Reshaping a nanobody against a CRISPR-associated protein

The starting design is a 124-residue nanobody with no clearly predicted position on its target, a bacterial CRISPR-associated protein. Every structure and binding outcome here comes from computer prediction rather than measurement.

Target sequence: MKLFLFFSHKLTDEQIIDAKNSLKISEFVNLPSDLQANFSQVPAEFGENELLNYAKSFFEYLDKNAKSEDFALIQGDFGLTFLLVKFCLENDITPLYATTKRDVVINENGLKTSIFKHVKFRKYVI

Starting nanobody: QVQLVESGGGLVQAGGSLRLSCAASRYTFMFGTMAWFRRAPGKEREFVAAIKWYEDSTYYADSVKGRFTISRDHAKNTVSLQMNSLRPEDTAVYYCAIGRLSGPPTLEESMRYWGQGTRVTVSA

Residues are numbered sequentially along each chain, not by an antibody scheme. Each mutant is made from the running best nanobody and compared with it.

What happens with F31M in CDR1 plus R112T and Y113L in CDR3?

Result: The mutant scores below the start and is dropped. It gives up two aromatic rings and a positive charge, but neither design docks convincingly, so contacts cannot explain the loss.

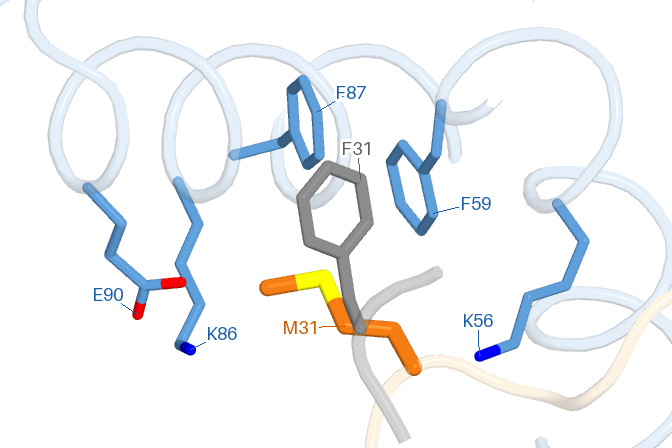
F31M near target F59, F87 and E90, with the old binder laid onto the new pose, the old side chain gray, the new one orange and target residues blue. Only one of the repeated predictions is pictured each time, with dashes for its possible hydrogen bonds; the text follows the consensus of the predictions, so the two can differ.

How does L101Y in CDR3 fare?

Result: The predicted effect is neutral, and the start remains the running best. A defined pose does appear, with the tyrosine against target F59, E60, D63 and F87, but it brings no clear advantage.

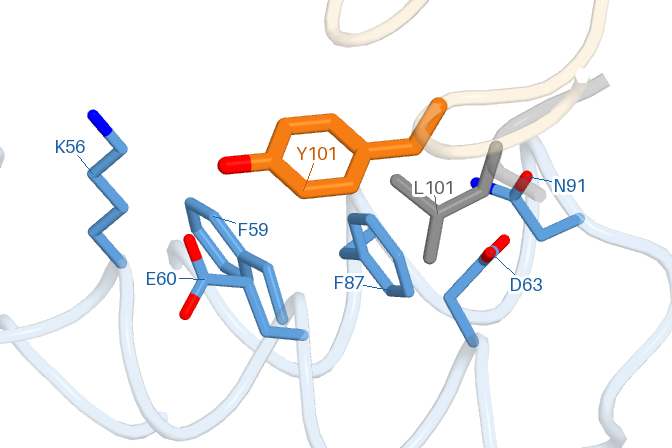
L101Y near target F59, E60, D63 and F87, with the old binder overlaid on the new pose.

What does G32V in CDR1 do?

Result: It is predicted to boost binding and becomes the running best. The nanobody now settles on the target, although the valine only grazes target E90. Since valine is less flexible than glycine, it may work by steadying the loop.

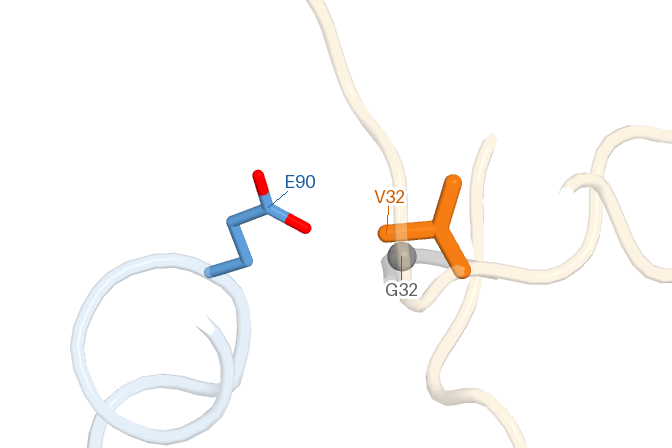
G32V beside target E90.

Does S57T in CDR2 make a difference?

Result: It is predicted to be harmless, without a gain, and is not kept. Neither serine nor the slightly bulkier threonine makes lasting contact with the target.

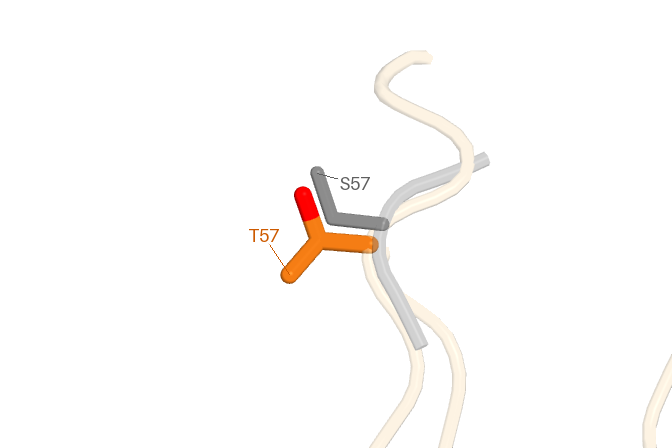
S57T, with no target residue close enough to draw.

And T28I in CDR1?

Result: The mutant scores about level with the running best, so threonine stays. Both residues hydrogen-bond to target K86 through their backbone, which probably makes the side chain less important.

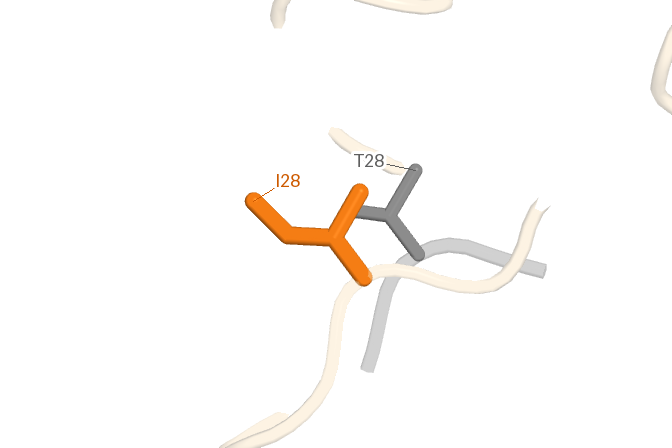
T28I, shown without any target residues.

What follows from F31L in CDR1?

Result: The predicted effect is strongly negative, and F31 stays. Its ring nestles among target L52, F59, K86 and F87, while its backbone hydrogen-bonds to E90 and N91. With leucine, the nanobody has no reliable placement. Leucine is also hydrophobic, so this pocket seems to need the size and flat face of a ring.

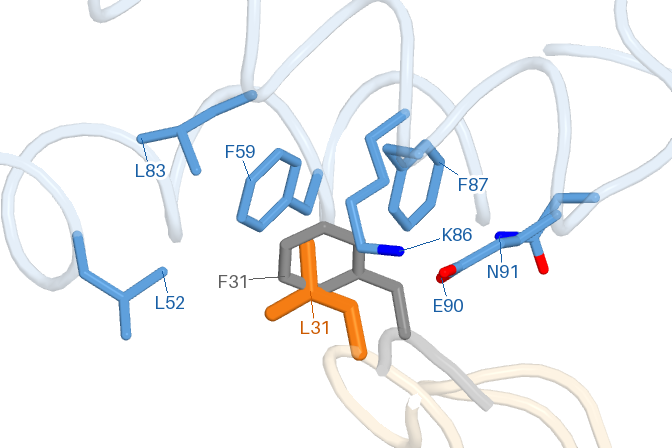
F31L among target L52, F59, L83, K86 and F87.

How about Y54Q in CDR2?

Result: It is predicted to diminish binding and is set aside. The tyrosine rests on target K56 and F59, whereas glutamine leaves the pose uncertain. A polar amide is probably a poorer partner for a phenyl ring and the hydrocarbon stem of a lysine.

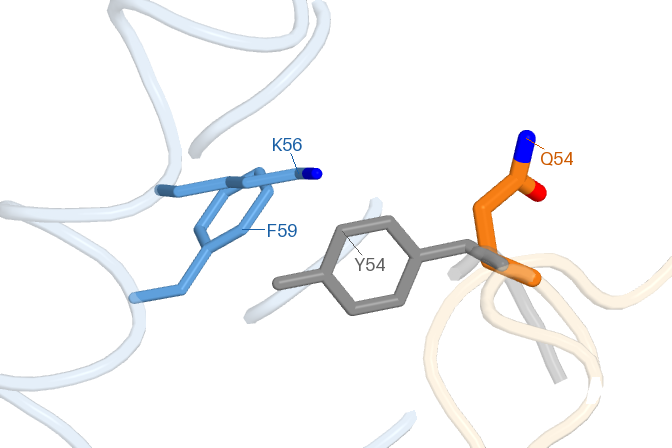
Y54Q beside target K56 and F59.

What comes of pairing S102N and R112K in CDR3?

Result: The pair scores above the running best and is carried forward. S102 hydrogen-bonds to target D63 through its backbone, while asparagine does so with its side chain. K112 keeps the salt bridge to target D92 but loses arginine's bond to the E90 backbone. Binder F31 also gains contact with target L83. This mutant alone cannot show which replacement helps.

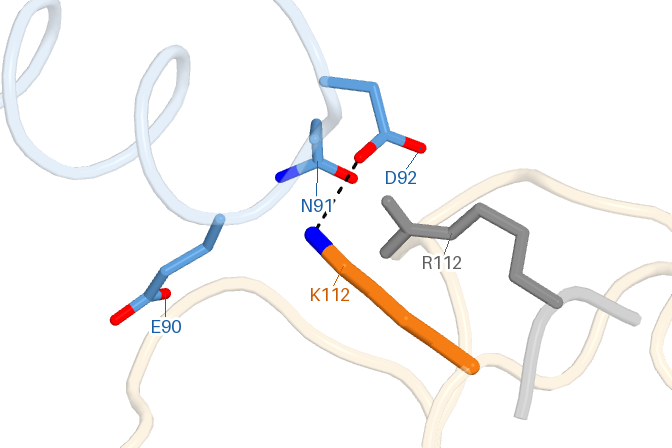
R112K near target E90, N91 and D92.

What if Y54F in CDR2 accompanies R100G and L101D in CDR3?

Result: The combination is predicted to be very harmful and is discarded. Beforehand, Y54 lies against target L52 and K56, R100 against target N91 and D92, and the L101 backbone bonds to target N91. Afterwards, no dependable pose remains. Removing a positive charge and adding a negative one near an acidic surface is a plausible cause, though no replacement is isolated.

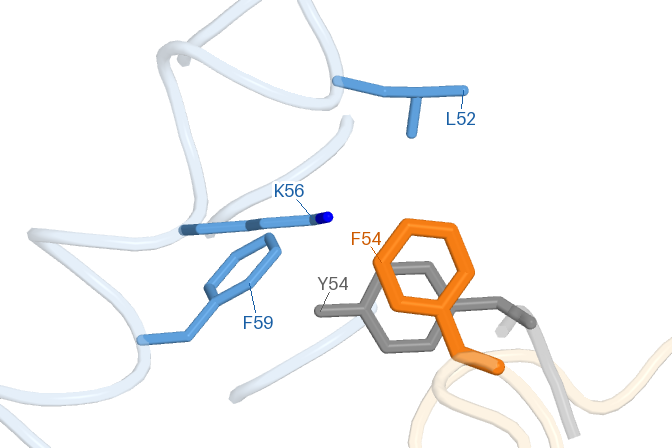
Y54F near target L52, K56 and F59.

How does Y54E compare?

Result: It scores below the running best, which stands. Glutamate might seem a natural partner for target K56, yet it holds no steady contact. The tyrosine's packing against target L52 and K56 disappears, as do binder Y27's hydrogen bonds to target K86 and E90. Like Y54Q, this suggests that position 54 needs nonpolar surface.

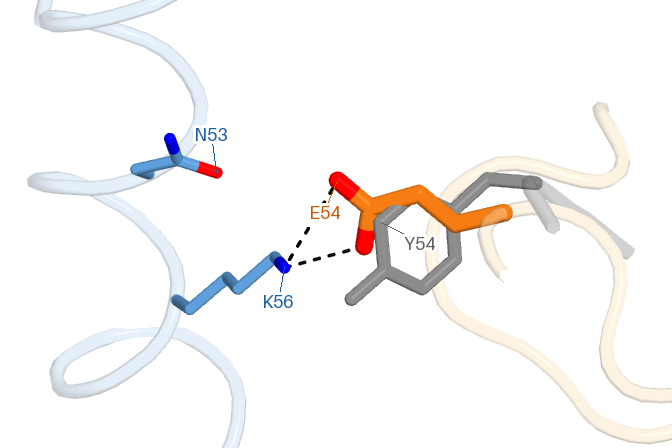
Y54E near target N53 and K56, with the old binder overlaid on the new pose.

What does L101Y do in the current running best?

Result: This time the predicted effect is negative, so leucine stays. Tyrosine preserves the backbone bond to target N91 and adds packing against target F87, so the contacts do not explain the decline.

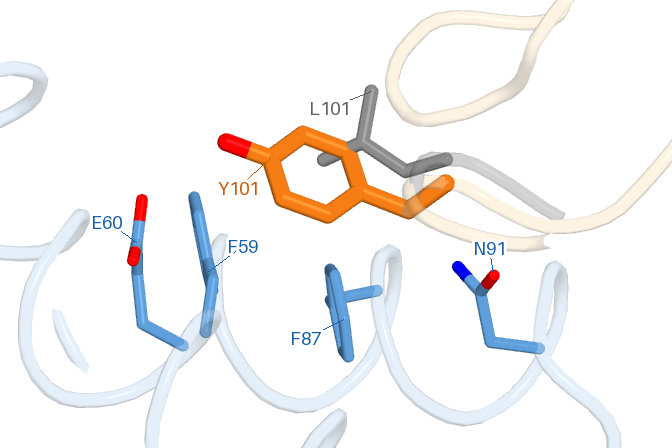
L101Y near target F59, E60, F87 and N91.

And F31L, now that N102 and K112 are present?

Result: It scores far below the running best and is again rejected. The ring's contacts with target L52, F59, L83, K86 and F87 give way to an undefined pose, strengthening the case for F31 as an anchor.

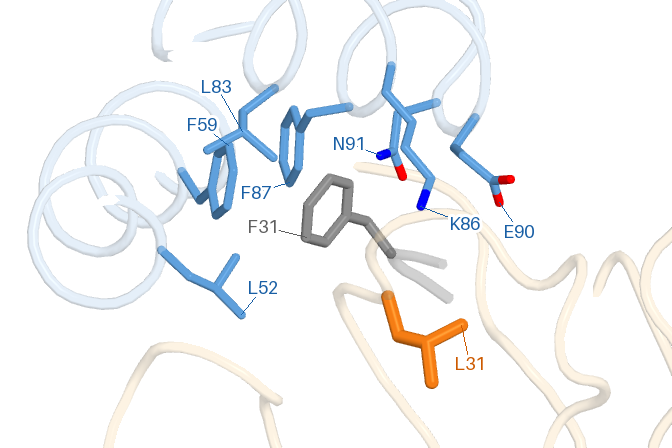
F31L with target L52, F59, L83, F87, E90 and N91.

What is the effect of Y54L, L101Y and N102R together?

Result: They are predicted to diminish binding and are not adopted. L54 keeps contact with target L52 but loses K56, Y101 adds target F87, and R102 trades a hydrogen bond to target D63 for a salt bridge. L101Y is unfavorable alone and may account for the loss, leaving the other two unjudged.

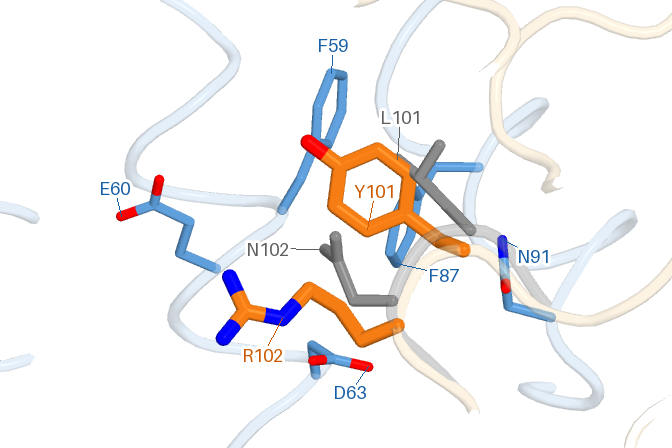
L101Y and N102R near target F59, E60, D63, F87 and N91.

Does M30E in CDR1 change anything?

Result: Predicted binding is about unchanged, and the mutant is not kept. The backbone bond to target E90 survives, while methionine's packing against target K86 goes. Elsewhere, binder W53 gains target K56 and F59, Y54 loses target L52, and N102 loses its hydrogen bond to target D63. These shifts may offset one another.

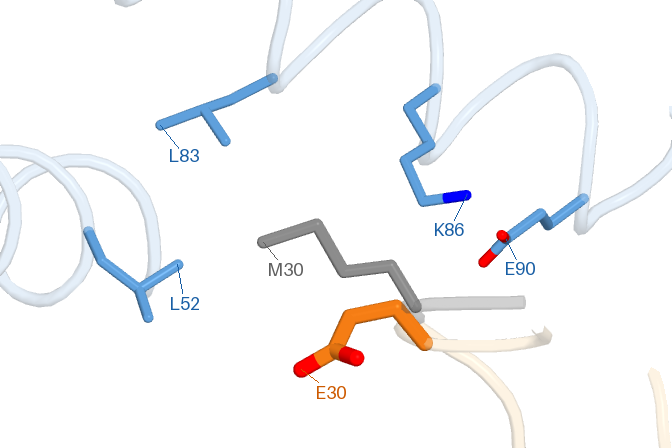
M30E near target L52, L83, K86 and E90.

How does V32K in CDR1 turn out?

Result: It is predicted to diminish binding sharply, so valine remains. V32 now sits against target E90, but lysine, despite its complementary charge, leaves the nanobody without a convincing pose. The position may call for a compact side chain that holds the loop in shape.

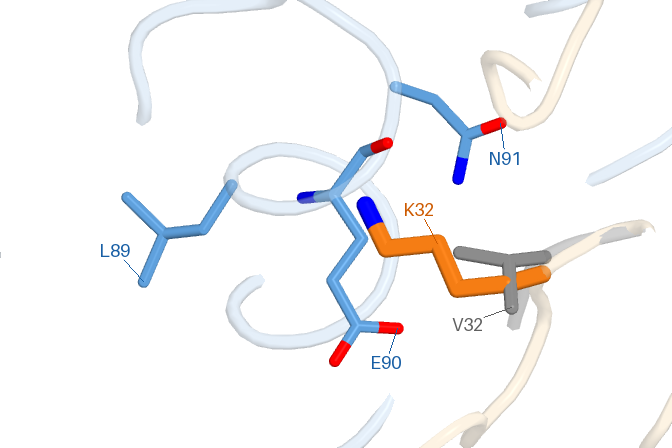
V32K near target L89, E90 and N91, with the mutant laid onto the earlier design's pose.

What about M30S in CDR1 with W53L and Y54L in CDR2?

Result: The set is predicted to be helpful and becomes the running best. S30 retains both the packing against target K86 and the backbone bond to target E90. Neither residue at binder position 53 consistently touches the target. L54 lies against target K56 and F59, where tyrosine meets L52 and K56. Leucine appears to suit that patch, but the credit cannot be divided among the three.

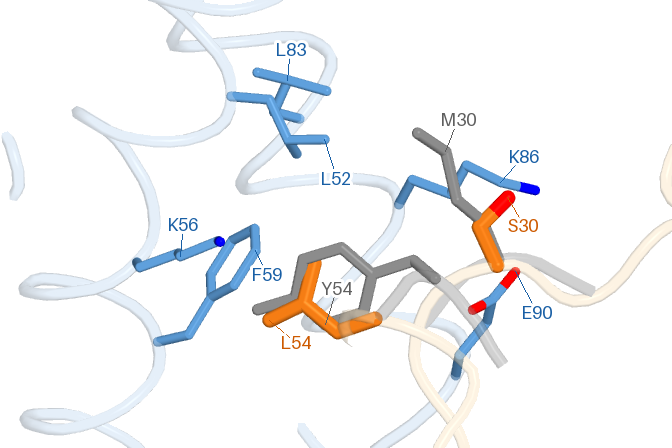
M30S and Y54L near target L52, K56, F59, K86 and E90.

What happens when K112R restores the original CDR3 arginine?

Result: The predicted effect is positive, and the replacement is kept. Arginine maintains the salt bridge to target D92, hydrogen-bonds to target N91 and the E90 backbone, and leans on N91. Its broad guanidinium group probably serves several partners better than lysine's single amine can. Binder Y27, F31 and R100 gain packing against target L89, E90 and D63 respectively, while Y27 loses its hydrogen bonds to target K86 and E90, and S30 its contact with K86. This hints that S102N drives the earlier paired gain, although the surrounding sequence differs.

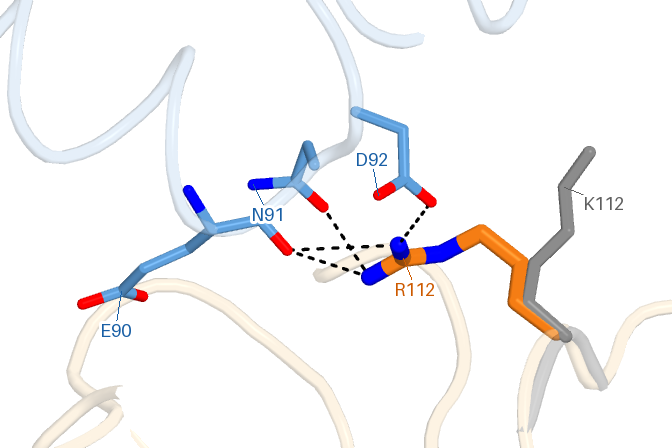
K112R near target E90, N91 and D92, with the old binder overlaid on the new pose.

This last mutant is the best overall. Carrying M30S, G32V, W53L, Y54L and S102N, it scores far above the start and has a confidently predicted interface.

Final nanobody: QVQLVESGGGLVQAGGSLRLSCAASRYTFSFVTMAWFRRAPGKEREFVAAIKLLEDSTYYADSVKGRFTISRDHAKNTVSLQMNSLRPEDTAVYYCAIGRLNGPPTLEESMRYWGQGTRVTVSA

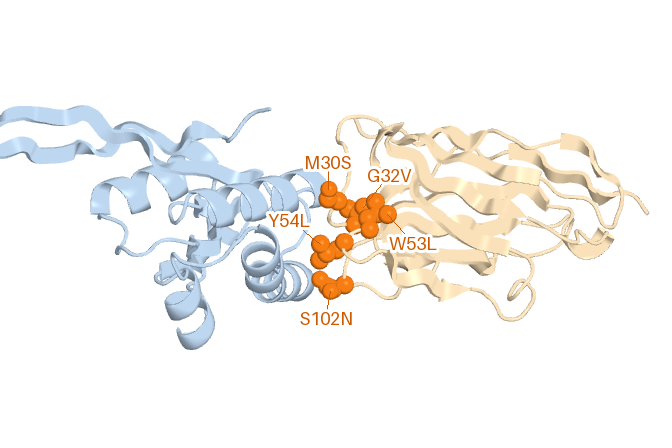
The final complex, with the target pale blue, the binder pale orange and side chains that differ from the start as orange spheres.

What does this target want from a binder?

At this largely helical site, the predictions favor phenylalanine at binder position 31, set among target L52, F59, K86 and F87. Around it, the CDR1 backbone bonds to target K86, E90 and N91, Y27 covers target L89, E90 and I126, and valine is preferred at 32. In CDR2, they favor a nonpolar surface at 54, such as leucine's, beside the salt bridge from E55 to target K56.

In CDR3, the predictions favor positive charges and hydrogen-bond donors facing acidic residues: R100 and N102 at target D63, and R112 and Y113 at target D92. They argue against leucine at 31, glycine or lysine at 32, glutamine or glutamate at 54, tyrosine at 101 once the pose is established and, less certainly, a more acidic CDR3.